# Fitting a nanobody to an ArsR family regulator

The chemical problem at this site is that greasy and polar groups sit side by side. The target, an ArsR family transcriptional regulator from FCB group bacteria, offers a mostly helical surface where leucine, isoleucine and phenylalanine mix with amides and charges. A binder has to cover the hydrocarbon without leaving those polar groups unpaired.

Target sequence: MNNSIIEEYKLHANLMKALSHTTRLFIVNELAITPRCVNDLTKMVDVDISTMSKHLSILKNADIVCGKKQGNKIYYELKMKCVLDFFNCANKIIKTK

Starting nanobody: EVQLVESGGGLVQPGGSLRLSCAASGRTFNNYRNGWYRQAPGKGRELVAGILQFNGYTGYADSVKGRFTISRDNAKNTLYLQMNSLRPEDTAVYYCAFYDYDPNRGSGEDYYYWGQGTLVTVSS

This is the structural model for those sequences.
Amino acid sequence: MNNSIIEEYKLHANLMKALSHTTRLFIVNELAITPRCVNDLTKMVDVDISTMSKHLSILKNADIVCGKKQGNKIYYELKMKCVLDFFNCANKIIKTK
Amino acid sequence: EVQLVESGGGLVQPGGSLRLSCAASGRTFNNYRNGWYRQAPGKGRELVAGILQFNGYTGYADSVKGRFTISRDNAKNTLYLQMNSLRPEDTAVYYCAFYDYDPNRGSGEDYYYWGQGTLVTVSS
Repeated sequence: MNNSIIEEYKLHANLMKALSHTTRLFIVNELAITPRCVNDLTKMVDVDISTMSKHLSILKNADIVCGKKQGNKIYYELKMKCVLDFFNCANKIIKTK
Repeated sequence: EVQLVESGGGLVQPGGSLRLSCAASGRTFNNYRNGWYRQAPGKGRELVAGILQFNGYTGYADSVKGRFTISRDNAKNTLYLQMNSLRPEDTAVYYCAFYDYDPNRGSGEDYYYWGQGTLVTVSS
């Protein structure tokens, strides 16, 4: 097998793993609207701060979101906006009965 | 090319309600996200509410959550903001924004269109 092709598939698989959680999909949708810090997102989801920080780390490590320091807080925002195009396409097929 | 026209602003007493409208006309574009923003005197422009076009997901600033509702009529290409339980701190010029998404830019620039704004004054 071509090693460059295998490495590309590993990147895509890791991206799909990062999106494979309902809480992380919620985070993606909320961050598509506006930047949020950990505390903001924790108030919206019934998880503790350490769990939310892990979700954000998974998304950040996959380059789906990025963080920026503002004062003493880190605000996250959606970096990979084309993820929404994928779900838009999927919804057109899945929701058409 | 693309024109956004806000309407529905005005003077209202605290506790009152207003409904803002934003009609888009002109060329078709990849409308990805719509939002209402506001700017109070001497302050920067801040998000009030947003809606994602593809799934209807809505997000709100904490200060308006539970009081304001964003909605969209796709057939009329019109964005709405229902504002209930208005407070003096809601006084601002309200702007709508229609975002255009270009997947070829990746994480780069978003293109968007702004209206001219509509004034909302909440005062007794």

Numbering is sequential along each chain, with no antibody scheme applied. All structures and binding outcomes here come from a prediction model, and none is measured in an assay.

At the start, the nanobody's CDR2 lies across the target's Asn29 to Ile33 stretch and reaches Leu84, Phe87 and Asn88. CDR3 meets target Lys81, while the framework touches target Thr34 and Arg36.

## The CDR2 face and its flanking loops

The first candidate carries F54Y in CDR2, and predicted affinity rises. Binder Phe54 rests against target Leu84, Phe87 and Asn88. Tyrosine keeps those contacts and adds a hydrogen bond to target Asn29, so the likely benefit is a polar partner gained without giving up the ring. This becomes the running best.

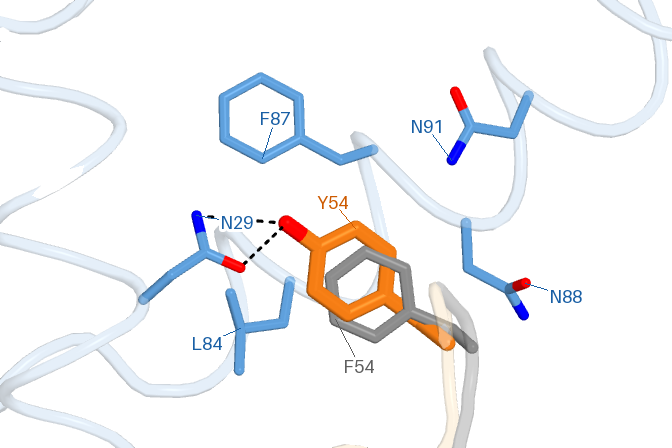
F54Y, with the old side chain in gray, the new one in orange and target Asn29, Leu84, Phe87, Asn88 and Asn91 in blue. Each close-up shows one of several predicted models, with close polar atoms joined by dashes; a bond that most other predictions lack is treated as absent in the text.

With G108A in CDR3, predicted binding is essentially unchanged. The glycine only grazes target Lys81 and the alanine makes no lasting contact, so the extra methyl seems to have nothing to cover. It is not kept.

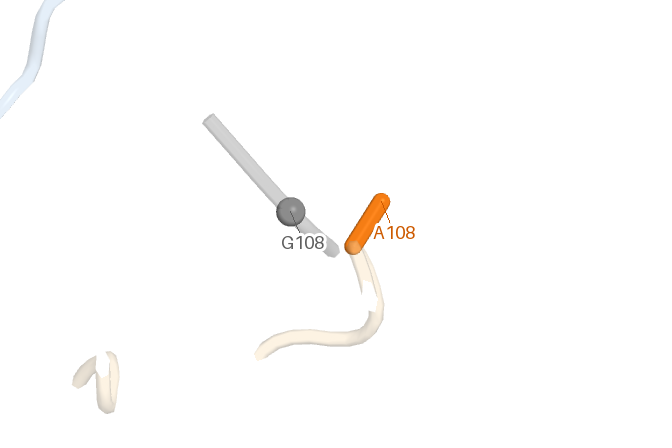
G108A, with no target residue near enough to draw.

Combining Y32W, G50V, Y54N and Y101E makes the nanobody far less likely to bind, by the model, which can no longer place it reliably. Binder Tyr32 in CDR1 and Tyr101 in CDR3 both lean on target Lys81, and Gly50 skims target Ile33. Asparagine at 54 gives up the ring covering target Leu84 and Phe87, a plausible cost, though the replacements cannot be judged separately.

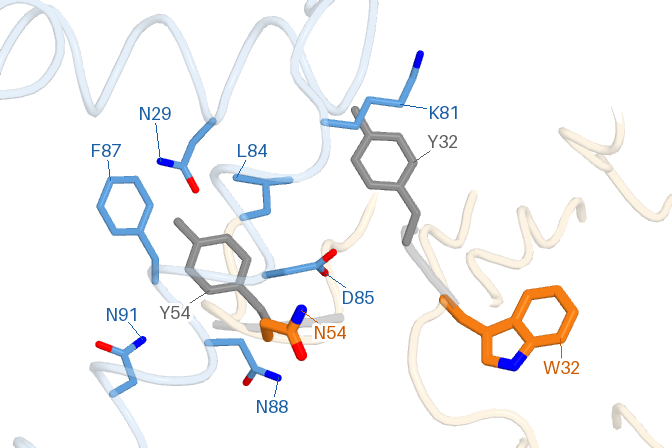
Y54N and Y32W overlaid on the earlier pose, near target Asn29, Lys81, Leu84 and Phe87.

Predicted affinity falls sharply with G59I alone. Binder Gly59, at the end of CDR2, just brushes target Glu30 and Ile33, and with isoleucine there is no dependable docking. A branched side chain may not fit, or the backbone may need glycine's freedom. Light contact evidently need not mean spare room.

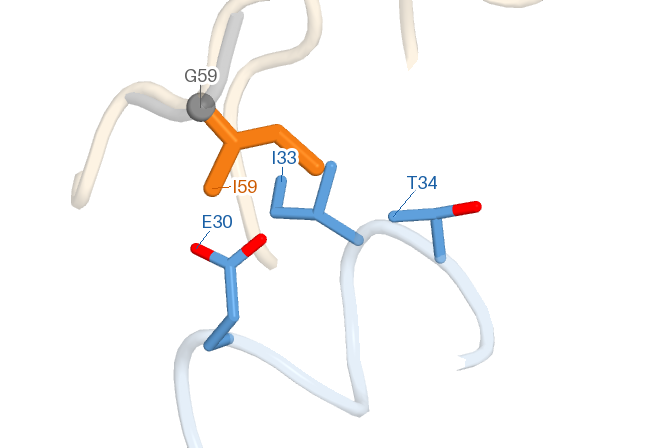
G59I overlaid on the earlier pose, beside target Glu30, Ile33 and Thr34.

Next come Y32Q, L52V, Y54F and N55L, and predicted binding is much weaker, with no settled arrangement. The binder loses the groups at 54 and 55 that hydrogen-bond to target Asn29, and the ring beside target Lys81. Valine also shortens the side chain at 52, which lies against target Asn29, Ala32 and Ile33. The starting design docks with Phe54, so that reversal alone is unlikely to explain the result.

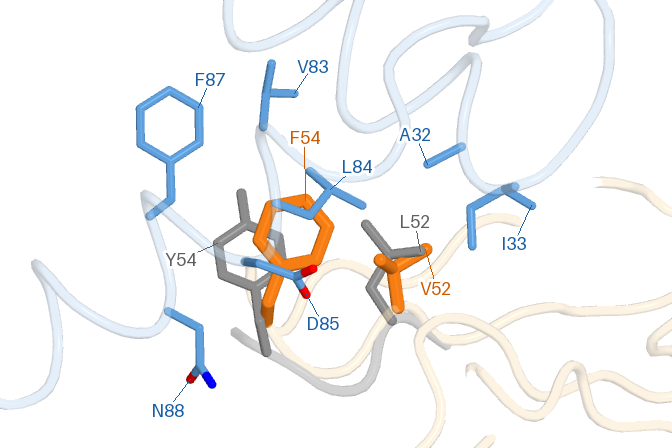
Y54F and L52V overlaid on the earlier pose, near target Ala32, Ile33, Leu84 and Phe87.

## Around target Glu30 and Ile33

R33L with Y57H gives stronger predicted binding. In CDR1, leucine gives up arginine's hydrogen bond to the target Ala32 backbone but stays against target Ile33, a natural hydrophobic partner. In CDR2, histidine lets go of Ile33 while keeping contact with target Phe26 and Asn29 and the hydrogen bond to Glu30. Avoiding a partly buried charge at 33 might help, but either replacement could be responsible. Both join the running best.

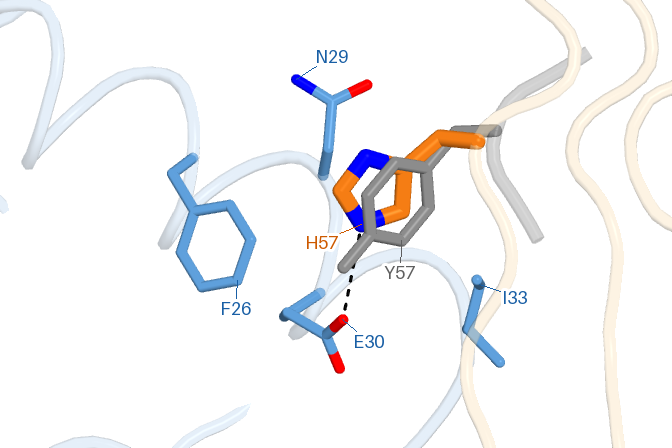
Y57H beside target Phe26, Asn29, Glu30 and Ile33.

A candidate with Y32F, L33V, G50F and N55L is far less likely to bind, by the model, and its position is uncertain. In the running best, binder Tyr32 hydrogen-bonds to the target Lys81 backbone and touches Leu84. Phenylalanine has no hydroxyl to offer, and leucine at 55 cannot pair with target Asn29. Near target Ile33, the binder shrinks at 33 and grows at 50, which could also spoil the fit.

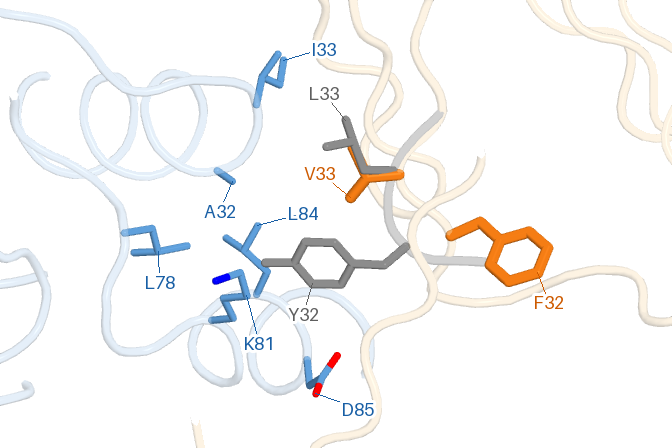
Y32F and L33V overlaid on the earlier pose, near target Ala32, Ile33, Lys81 and Leu84.

## Between the target's two helical patches

Under L52D, Y54F, Y99Q and Y101F, predicted affinity drops steeply and no reliable complex emerges. Binder Leu52 sits among target Asn29, Ala32, Ile33 and Leu84, a largely nonpolar setting in which aspartate would be costly to bury. That is only one suspect, since Tyr54 loses its hydroxyl and the CDR3 tyrosines against target Lys81 change too.

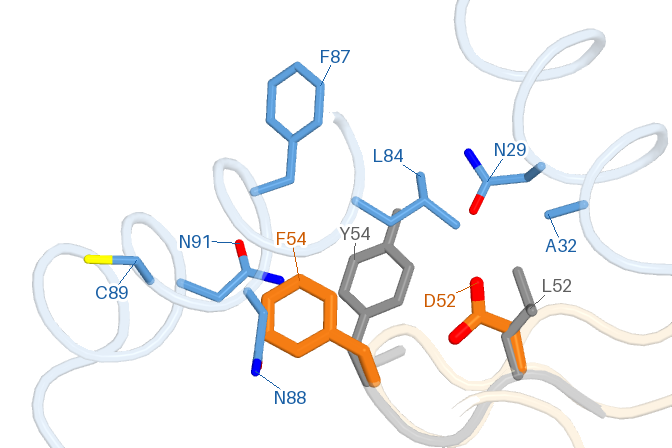
Y54F and L52D overlaid on the earlier pose, near target Asn29, Ala32, Leu84 and Phe87.

The set Y54P, G59P, P103G and D110Y leaves predicted binding far weaker, without a trustworthy pose. Proline removes the ring and hydroxyl at 54 and constrains the backbone at 59, where glycine has already proved sensitive. Binder Pro103 and Asp110 only skim target Asp85 and Lys81 respectively, so the CDR2 replacements look the likelier cause.

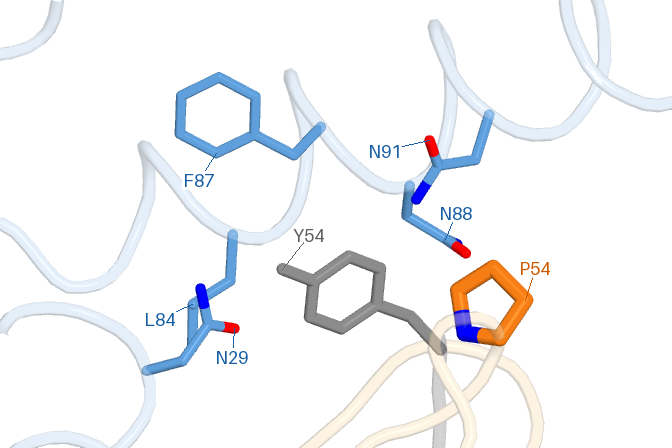
Y54P near target Asn29, Leu84, Phe87, Asn88 and Asn91.

Pairing L52F with Y101F also makes binding much less likely, by the model, and leaves the docking unresolved. Phenylalanine is hydrophobic like leucine, but may be the wrong size or shape for the space by target Ala32 and Ile33. Binder Tyr101, against target Lys81 and Cys82, loses its hydroxyl at the same time, so the blame cannot be assigned.

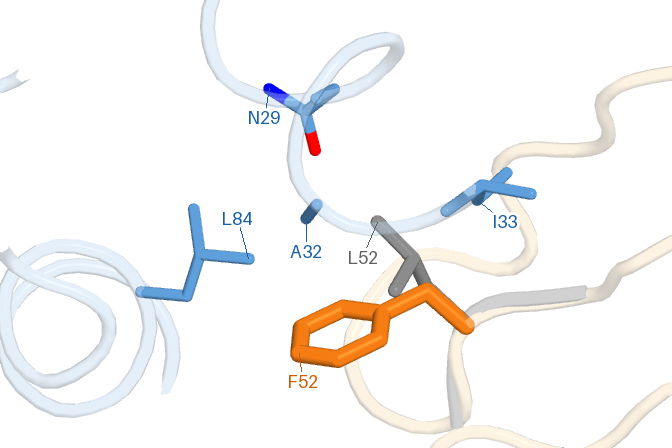
L52F overlaid on the earlier pose, among target Asn29, Ala32, Ile33 and Leu84.

## Along the CDR1 and CDR3 loops

N30G and E109P together leave predicted affinity about level. Neither binder position, in CDR1 and CDR3 respectively, holds a consistent target contact before or after, which probably explains the tolerance. The running best stays as it is.

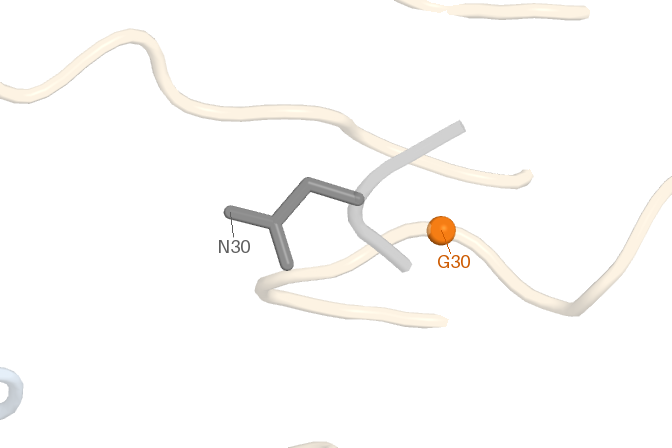
N30G, with the old binder overlaid on the new pose and no target residue near enough to draw.

For G106P, the model finds binding about as likely as before. Neither glycine nor proline steadily engages the target here, and stiffening this part of CDR3 brings no evident benefit. It is set aside.

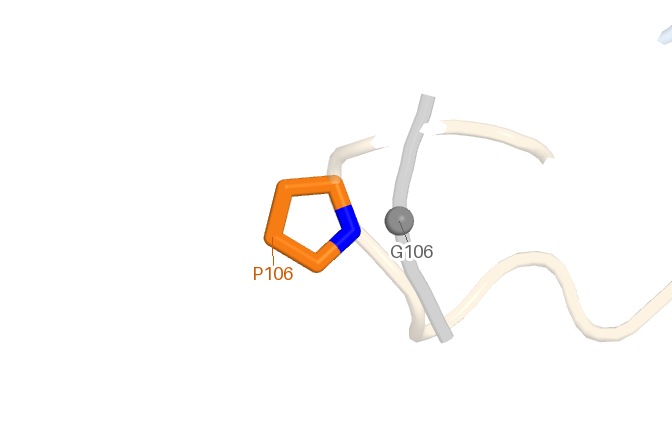
G106P, with no target residue within drawing range.

## The rings facing target Asn29, Glu30 and Lys81

With Y32F, Y54F, N55D and Y99F, predicted binding weakens greatly and the nanobody cannot be confidently placed. The rings survive, but the binder loses hydroxyls that can bond to the target Lys81 backbone and Asn29. Aspartate at 55 also puts a negative charge in the neighbourhood of target Glu30. The combination suggests that shape alone is not enough here.

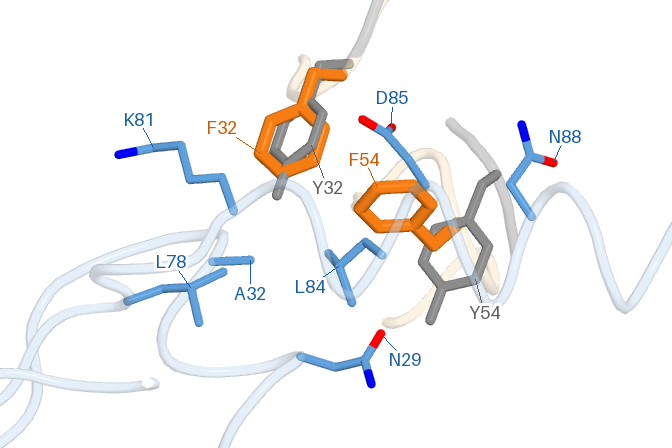
Y54F and Y32F overlaid on the earlier pose, near target Asn29, Lys81, Leu84 and Asn88.

Predicted affinity falls a long way with Y32M, H57W, T58Y and Y101D, again with no convincing pose. Both binder 32 and 101 lose their rings against target Lys81, and the new aspartate could be repelled by target Asp85. The larger side chains at 57 and 58 may also crowd target Glu30.

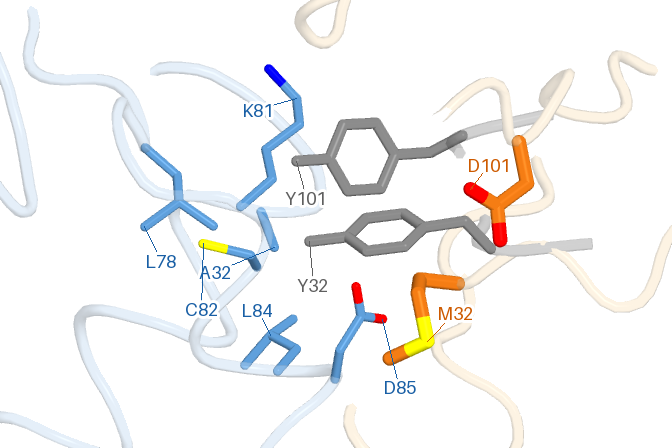
Y101D and Y32M overlaid on the earlier pose, near target Lys81, Cys82, Leu84 and Asp85.

The candidate bearing F29V, L33A, H57F and Y111T is less likely to bind, by the model, though it still docks. Binder Phe57 reaches target Ile33 but cannot hydrogen-bond to Glu30, and Ala33 leaves Ile33 and merely brushes target Ala32. Binder positions 29 and 111 stay out of steady contact. Binder Asn30 gains a hydrogen bond to target Asp85, and binder Asp62 moves away from the like-charged target Asp40, but these apparently do not offset the losses.

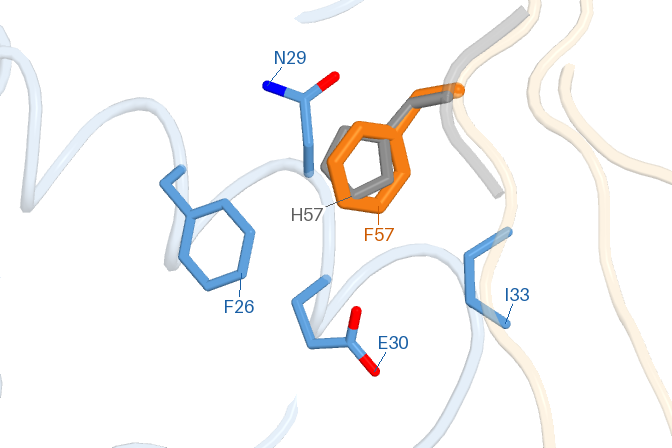
H57F beside target Phe26, Asn29, Glu30 and Ile33.

## Target Lys79 to Asp85 and the framework edge

Changing CDR3 with Y99I, D100T, P103R and E109P raises predicted affinity. Where binder Pro103 only grazes target Asp85, arginine forms a salt bridge. Ile99 gives up the tyrosine's contact with target Lys81, Thr100 stays clear of the target, and Pro109 lightly touches Lys81.

Unchanged binder residues benefit too: Tyr101 now hydrogen-bonds to Asp85, and the Gly106 backbone pairs with the backbone of target Lys81 and Cys82. The loop seems to settle more closely, though no single replacement can take the credit. All four enter the running best.

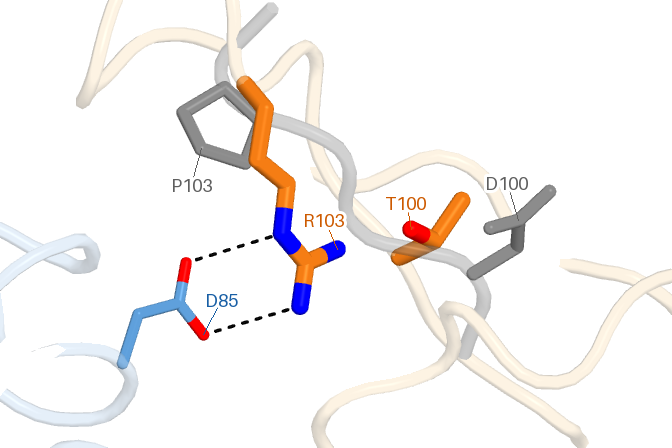
P103R and D100T, with target Asp85.

H57L, G59Y, P109W and D110W together make predicted binding far weaker. Binder Leu57 loses target Phe26 and the hydrogen bond to Glu30. Tyr59 lies against target Ile33, Thr34 and Arg36, but the framework contacts from Leu47 to Thr34 and Tyr60 to Arg36 vanish, as if the added bulk wedges that edge open. Trp110 trades a salt bridge with target Lys81 for simple contact, and Trp109 finds no steady partner.

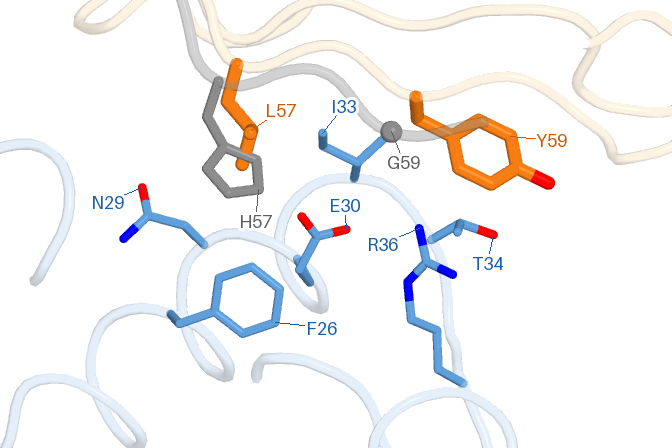
H57L and G59Y near target Phe26, Glu30, Ile33, Thr34 and Arg36.

With Y32I and Y101V, predicted affinity falls. Both smaller side chains only graze target Lys81. Binder 32 loses target Leu84, and binder 101 loses its hydrogen bonds to Asp85 and the Cys82 backbone. Binder Arg103 picks up closer contact with Asp85, but the bonds from Gly106 and Ser107 to the target backbone disappear, suggesting that one or both tyrosines help seat CDR3.

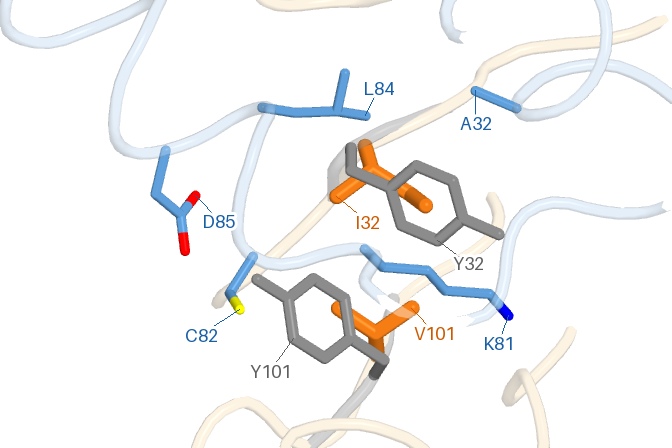
Y101V and Y32I near target Lys81, Cys82, Leu84 and Asp85.

## What this surface asks of a binder

The overall best carries R33L, F54Y, Y57H, Y99I, D100T, P103R and E109P. Its predicted binding is far stronger than the starting design's, and the interface is modelled with confidence.

Final nanobody: EVQLVESGGGLVQPGGSLRLSCAASGRTFNNYLNGWYRQAPGKGRELVAGILQYNGHTGYADSVKGRFTISRDNAKNTLYLQMNSLRPEDTAVYYCAFITYDRNRGSGPDYYYWGQGTLVTVSS

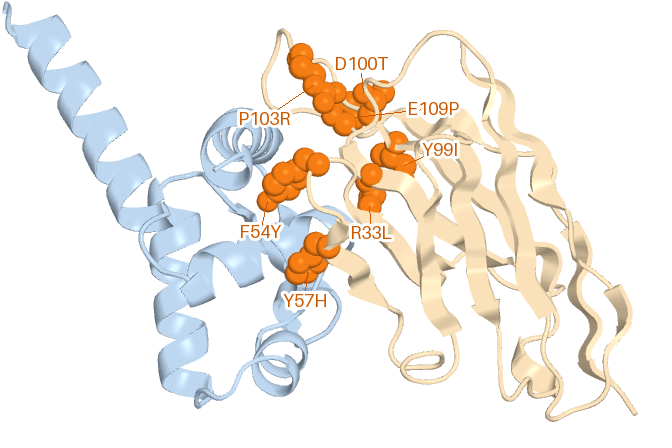
The final complex, with the target in pale blue, the binder in pale orange and side chains that differ from the start as orange spheres.

The predictions favor rings that also carry a polar group. The clearest case is binder Tyr54, which covers target Leu84 and Phe87 while bonding to Asn29. The remaining preferences rest mostly on combined replacements and are less certain: histidine at binder 57 to bond with target Glu30, asparagine at 55 for Asn29, leucines at 33 and 52 around Ile33, and tyrosines at 32 and 101 against Lys81.

In CDR3, the predictions favor matched charges, with binder Arg103 facing target Asp85 and Asp110 facing Lys81, and a loop free to hydrogen-bond along the target backbone from Lys79 to Cys82. They argue for keeping glycine at binder 59, next to the framework contacts. They disfavor bulk there, charge or a change of size at 52, and replacing the interface's hydrogen-bonding groups with plain hydrocarbon.